# Designing a minibinder against an RlpA-like double-psi beta-barrel protein

The target was an RlpA-like protein double-psi beta-barrel domain-containing protein from Cyanophyceae.

Target sequence: MKLPVLVCKLSAASAIAVLGSADPAHAGSQCGTAAYYDQGTVTANGEAFDPGALTAAHPWLPLNSWVTVVDQDTGISTEVRINDRGPWDGERILDMTPAVINIIDPNQTSDLRQVCIYW

Starting binder sequence: MNVELLSDETLERLIDIMEYLTTEFANRNSEALINESDQEARSIFRRMYRLLKRLRAERKRRRRAAQ

Computed backbone of the complex, before any changes:
């Protein structure tokens, strides 16, 4: 038997959700302002900065953990891996690569996004 | 601390040190920072984060004044 669309977009967050009841798929959430960054050399976990990777900086979430980022205006979401630290200005909750912001705001309407992140 | 009194050199060094220390604290205490039951780790992190924010805001102020 052929299973042509059985492969849905399973992510690490989706695998975790399978263990829970009616969608407590995350241990926590945070909403706030996110920006993008396109400059850097080495991230906090020792990786070369890659503006095309689905990664982000967060002040305290575990490095190499995955979060779901949802843009509050577009409603578009993607999975990103925390591989860096910051932002440190106290106003933003997340700095995203250009790849992430291009997914969640494909019409490029602003450089600052209101997002919710789930983990 | 009155960050406005720091020399430019000391301000830059302290930002570098505090970014490193705040990063290392977050890395070593990430589970405690997520969990509701460890208020001491959360309090320490908030104090480090607030100091770093003040240092970076002062650097930004000086850079704008120099334009």
């Amino acid at each position: 038997m052929k299973l042509p669309v059985l492969v849905c977009k399973l992510s690490a967050a989706s695998a975790i959700a399978v263990l829970g009841s009616a969608d407590p798929a995350h241990a926590g959430s945070q909403c706030g302002t996110a920006a993008y960054y396109d400059q850097g050399t080495v991230t906090a976990n020792g990786e070369a900065f890659d503006p095309g990777a689905l990664t982000a900086a967060h002040p305290w979430l575990p490095l190499n953990s995955w979060v779901t980022v949802v843009d509050q205006d577009t409603g578009i979401s993607t999975e990103v891996r925390i591989n860096d630290r910051g932002p440190w200005d106290g106003e933003r909750i997340l700095d995203m690569t250009p790849a992430v912001i291009n997914i969640i705001d494909p019409n490029q309407t602003s450089d600052l996004r209101q997002v919710c992140i789930y983990w | 601390m009155n960050v406005e009194l720091l020399s430019d050199e000391t301000l830059e060094r302290l930002i570098d040190i505090m970014e490193y220390l705040t990063t290392e604290f977050a890395n070593r205490n990430s589970e405690a920072l997520i969990n509701e039951s460890d208020q001491e780790a959360r309090s320490i992190f908030r104090r480090m984060y607030r100091l770093l924010k003040r240092l970076r805001a002062e650097r930004k102020r000086r850079r704008r004044a120099a334009q």

All structures and outcomes here were computed by a predictive model, and none was confirmed by experiment.

## The first helix and the target's loops

The first design combined Thr23→Ala/Ile34→Val and was predicted to bind better than the starting binder. Both positions lay in the binder's first helix. Thr23 had rested against the target's Arg85, and the smaller alanine kept that contact while also meeting Trp88. Val34 retained the isoleucine's contacts with the target's Trp60, Leu61 and Pro62 and added Trp119, on a strand. Shorter side chains may have let the helix settle closer, although neither mutation could be credited alone. This design became the current lead.

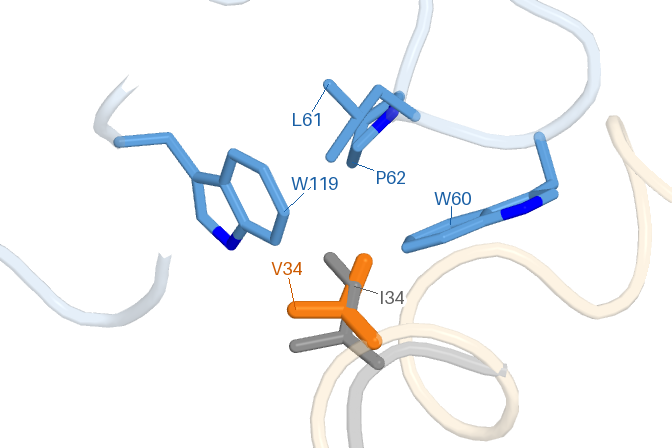
Ile34→Val beside the target's Trp60, Leu61, Pro62 and Trp119, with the old side chain in gray, the new one in orange and target residues in blue. The close-ups each come from a single predicted structure, whose polar contacts are dashed; the text goes by what most predictions agree on, which may be fewer bonds.

## The second helix and the target's tryptophans

With Leu52→Phe, predicted affinity decreased sharply. Both side chains lay against the target's Trp88 from the binder's second helix, but the surroundings shifted. The binder's Tyr49 lost its contact and backbone hydrogen bond with the target's Gly90, bonding to the backbone of Pro87 instead, while the binder's Arg56 gained a hydrogen bond to the Trp88 backbone. The rigid phenyl ring may have been too bulky to preserve the earlier fit. Leucine stayed.

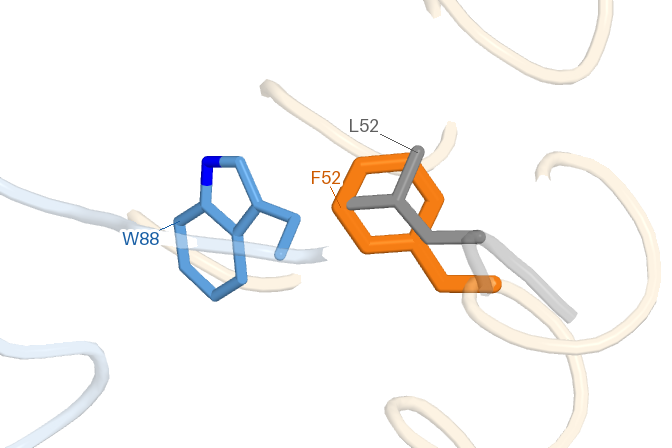
Leu52→Phe next to the target's Trp88.

Arg46→Phe came out ahead in the prediction. The arginine, also in the second helix, had made no consistent contact with the target, whereas phenylalanine reached the target's Trp60. Covering a tryptophan with an aromatic ring buries nonpolar surface, which plausibly outweighed the loss of the hydrogen bond from the binder's Tyr49 to the target's Gly90 backbone. Phe46 joined the current lead.

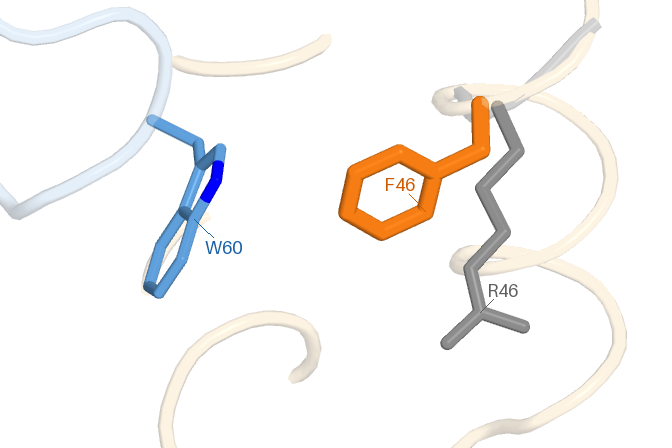
Arg46→Phe next to the target's Trp60.

## Around the target's Trp88

The pair Ala23→Thr/Leu52→Ala was predicted to bind far worse. Restoring threonine at binder position 23 kept the contact with the target's Arg85 but gave up Trp88, and alanine at position 52 only grazed that same tryptophan. Both helices thus loosened their hold on one ring, a likely cause of the decline, though each mutation's share was unknown. Neither was kept.

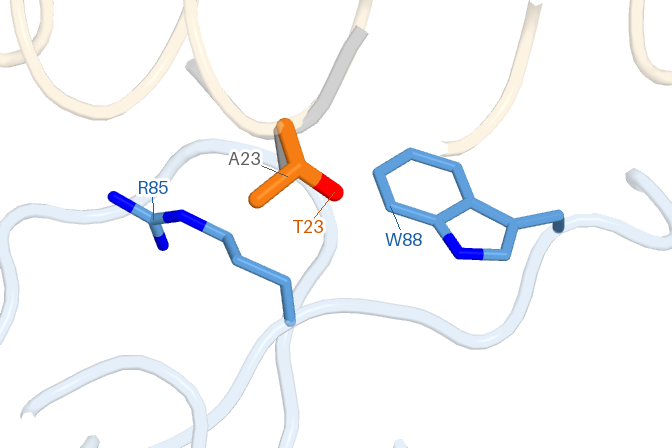
Ala23→Thr with the target's Arg85 and Trp88.

Lys53→Leu/Arg56→Glu fell far behind the current lead in the prediction. In the second helix, Leu53 kept the lysine's contacts with the target's Asp89 and Gly90 and added Trp88. Glu56 still touched Trp88, and it removed the close approach of two positive charges, the binder's Arg56 and the target's Arg92. The binder's Lys60 even gained a salt bridge to the target's Glu91.

Elsewhere, however, the binder's Phe45, Phe46 and Tyr49 lost their contacts with the target's Pro59, Trp60 and Gly90, respectively. Better charge pairing at one end of the helix apparently could not make up for poorer packing farther along it. The pair was discarded.

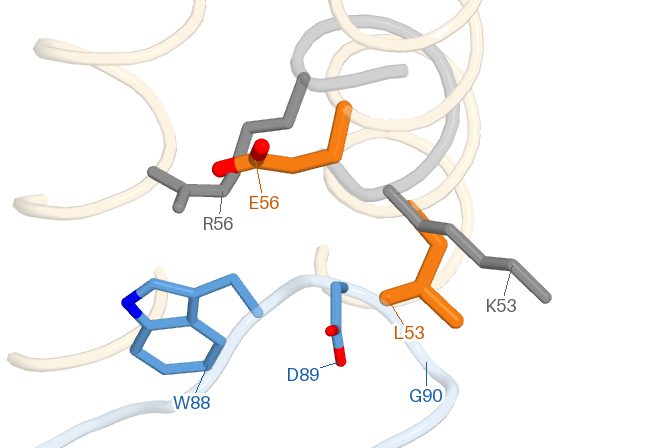
Lys53→Leu/Arg56→Glu with the target's Trp88, Asp89 and Gly90.

Glu19→Asp was expected to hurt binding badly. Glutamate in the first helix had lain against the target's Trp88, while aspartate, with the same charge and one methylene fewer, hardly reached it. The binder's Asn27 picked up a contact with the target's Leu63, but this evidently did not compensate. Side-chain length seemed to matter here, and aspartate's weaker tendency to form helices may have contributed. Glu19 remained.

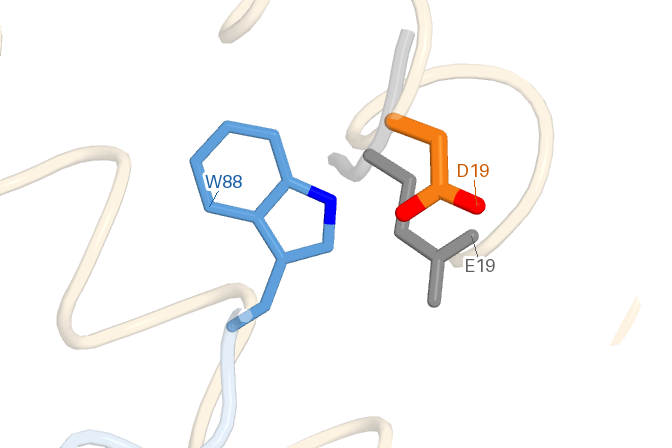
Glu19→Asp next to the target's Trp88.

## Along the target's Pro59 to Leu63 loop

By the model, Ser30→Asn made the binder much less likely to bind. Serine and asparagine both touched the target's Pro62 from the first helix, so the contacts did not explain the result. One possibility was that the larger amide fitted poorly so near the loop. The current lead kept its serine.

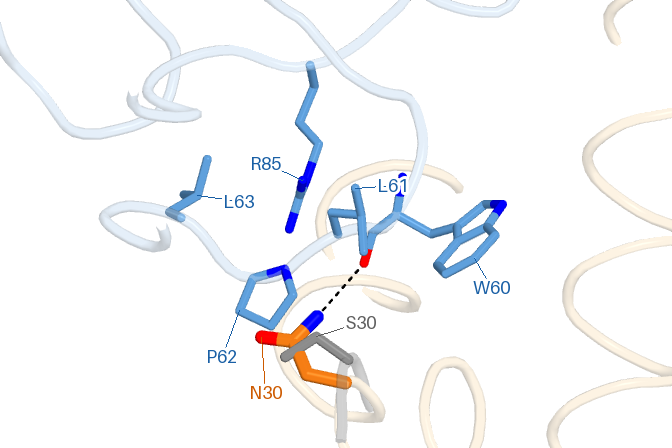
Ser30→Asn with the target's Trp60, Leu61, Pro62, Leu63 and Arg85.

Predicted affinity also dropped steeply with Tyr49→Ile. From the second helix, the tyrosine had spanned two target loops, touching Pro59 in one and Trp88 and Gly90 in the other. Isoleucine reached only Trp88, and the binder's Phe46 came away from the target's Trp60 as well. A shorter, branched side chain probably could not bridge the gap as the long, flat ring had. Tyr49 was retained.

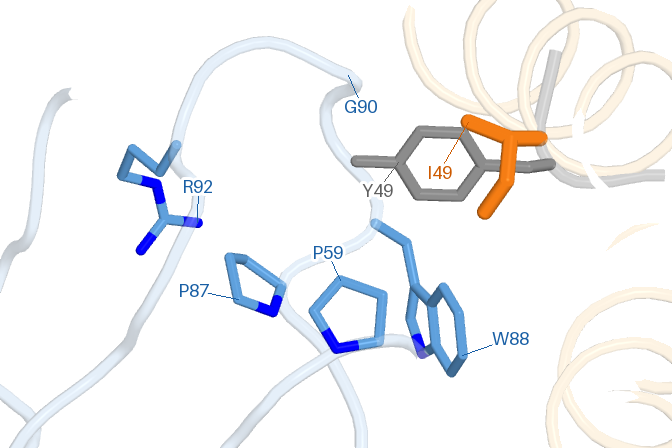
Tyr49→Ile with the target's Pro59, Pro87, Trp88, Gly90 and Arg92.

The design carrying Ala26→Gly was predicted to bind far worse. Alanine's methyl group in the first helix had sat against the target's Trp60. The model could not place the glycine variant on the target with confidence, so its contacts were unknown. Removing the methyl may have left a gap beside the ring, and glycine may also have made the helix less stable. The mutation was dropped.

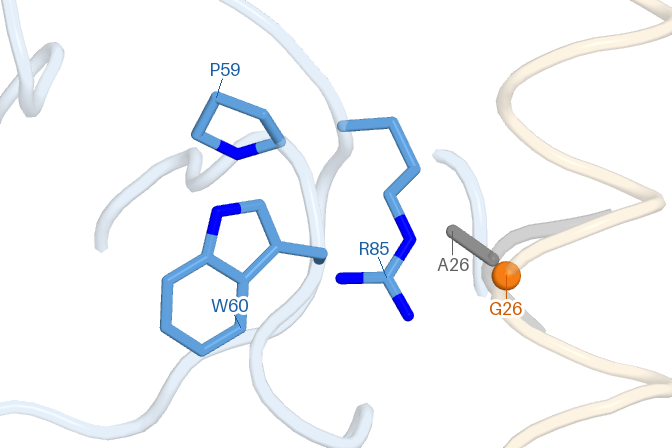
Ala26→Gly, overlaid on the earlier design's pose, with the target's Pro59, Trp60 and Arg85.

Leu33→Ile was expected to help binding. Both isomers contacted the target's Trp60 from the first helix, leaving no change of partner to account for the gain. Isoleucine branches closer to the backbone, and that shape may have suited the ring better. Ile33 was carried into the current lead.

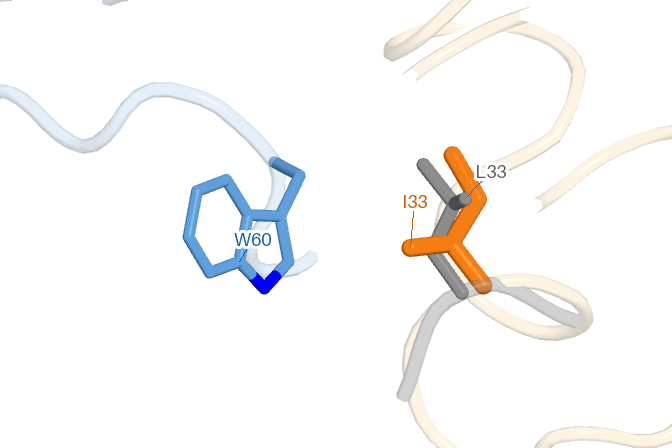
Leu33→Ile next to the target's Trp60.

## The target's Arg85 to Gly90 stretch

Ala26→Ile/Lys53→Glu came out far behind in the prediction. In the current lead, the binder's Ala26 touched the target's Trp60 and Arg85, and its Lys53 touched Asp89 and Gly90. No reliable arrangement of the complex emerged for the variant. Isoleucine could have crowded a space suited to a methyl group, and glutamate could have been repelled by Asp89, but the two effects could not be separated. Both mutations were set aside.

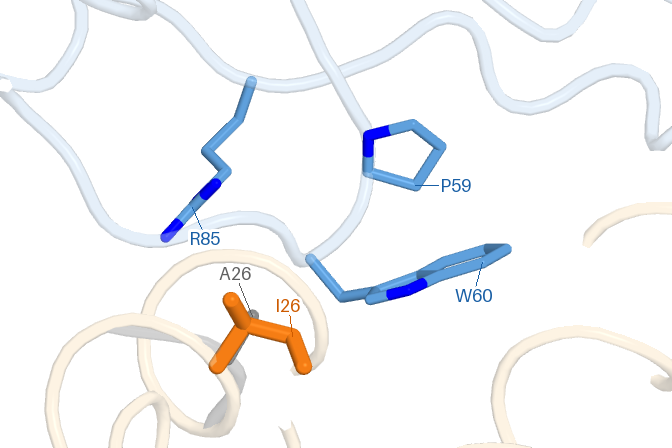
Ala26→Ile, overlaid on the earlier design's pose, with the target's Pro59, Trp60 and Arg85.

Ala23→Gly left predicted affinity essentially unchanged. Alanine had touched the target's Arg85 and Trp88, and glycine only skimmed them. The methyl contacts at this position therefore seemed to contribute little, in contrast to binder position 26, about one helical turn away. With nothing gained, the current lead kept Ala23.

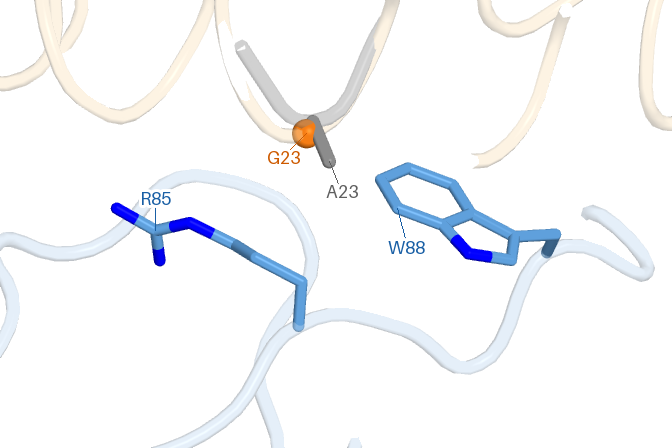
Ala23→Gly with the target's Arg85 and Trp88.

With Leu52→Glu, the binder was far less likely to bind, by the model. Glutamate still contacted the target's Trp88, and the binder's Arg56 no longer sat close to the target's like-charged Arg92, so the contacts alone offered little explanation. A carboxylate is costly to pull out of water, and it probably made a poor substitute for leucine's nonpolar tip against the ring. Leu52 stayed in place.

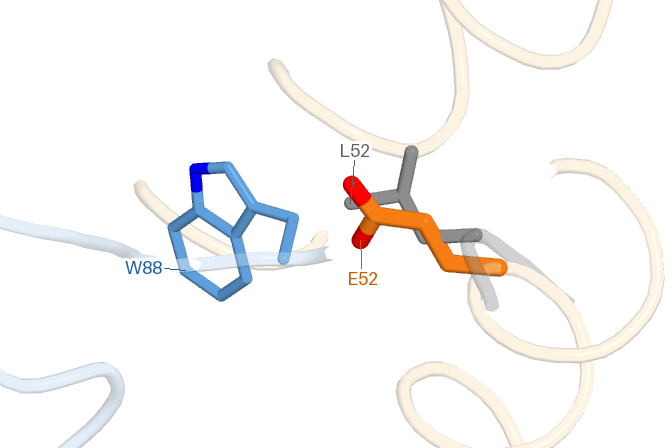
Leu52→Glu next to the target's Trp88.

Predicted affinity increased with Lys53→Ala. The lysine had touched the target's Asp89 and Gly90, whereas alanine touched only Asp89. Losing a contact did not obviously explain a gain, but the lysine had formed no salt bridge with that aspartate. A compact, helix-favoring residue may have sat against the loop more easily than a long, flexible one. This design became the current lead.

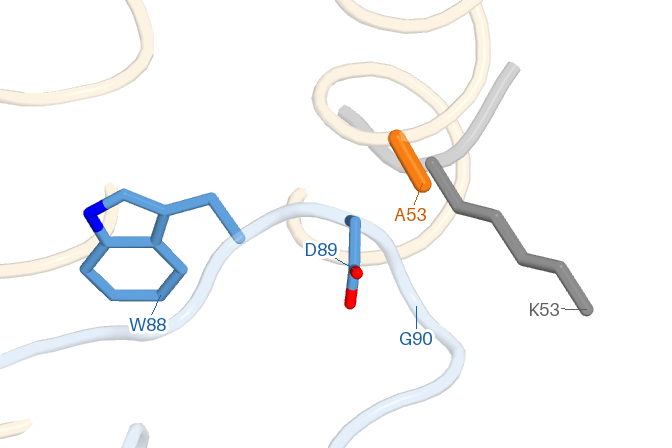
Lys53→Ala with the target's Trp88, Asp89 and Gly90.

Leu52→Val was predicted to bind about as well as the current lead. Valine preserved the contact with the target's Trp88. Elsewhere, the binder's Val34 gained a contact with the target's Trp60, while its Tyr49 lost Trp60 and its Ala53 lost Asp89. Taken with the phenylalanine, alanine and glutamate designs, this suggested that position 52 suited a medium-sized aliphatic side chain. Leucine was kept.

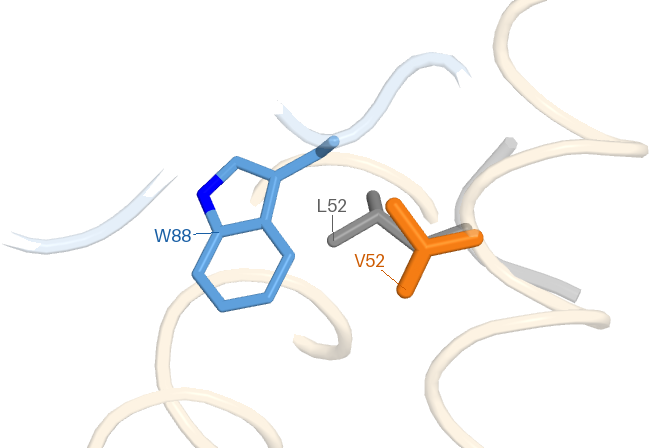
Leu52→Val next to the target's Trp88.

## Beside the target's Pro62

Ser30→Met was expected to hurt binding severely. Methionine touched the target's Pro62 just as serine had, and again the contacts gave no reason for the loss. Since polar asparagine and nonpolar methionine both fared poorly, size seemed a likelier explanation than polarity. Ser30 was retained.

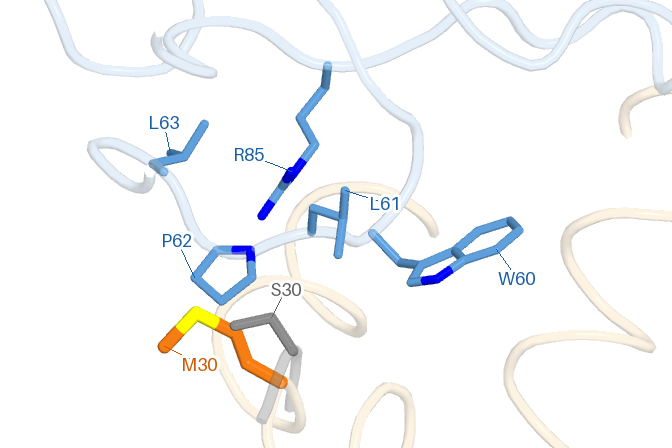
Ser30→Met with the target's Trp60, Leu61, Pro62, Leu63 and Arg85.

## The interface as a whole

The best design overall was the one that had added Lys53→Ala, and it carried Thr23→Ala/Leu33→Ile/Ile34→Val/Arg46→Phe/Lys53→Ala. It was predicted to bind far better than the starting binder, and its interface was modelled with confidence.

Final binder sequence: MNVELLSDETLERLIDIMEYLTAEFANRNSEAIVNESDQEARSIFFRMYRLLARLRAERKRRRRAAQ

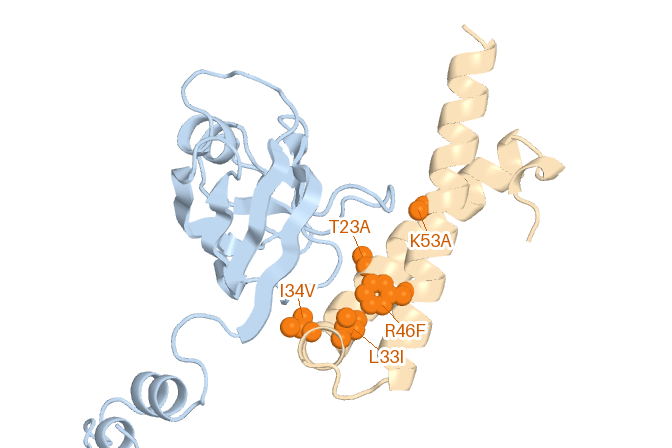
The whole final complex, with the target in pale blue, the binder in pale orange and the side chains that differ from the start as orange spheres.

The predictions favored a binder that covered two tryptophans in the target's loops, using both helices. Trp60 was met by the binder's Ala26, Ile33, Phe45 and Phe46, and Trp88 by Glu19, Thr22, Ala23, Leu52 and Arg56, with Tyr49 touching both. At the edges, the binder's Asn27 hydrogen-bonded to the target's Arg85, and Val34 lay against Leu61 and Trp119. Binder positions 22, 27 and 45 were never varied, so their preferences remained unknown.

Among the residues tried, the model preferred aromatic rings at binder positions 46 and 49, isoleucine at 33, leucine or valine at 52, and the reach of glutamate at 19. It favored small side chains near the target's loops: alanine or glycine at 23, alanine at 26 and 53, and serine at 30. The predictions argued against enlarging position 30, stripping the methyl from 26, shortening 19 or 49, and placing phenylalanine or glutamate at 52. They also argued against trading packing around Trp60 for better charge pairing elsewhere.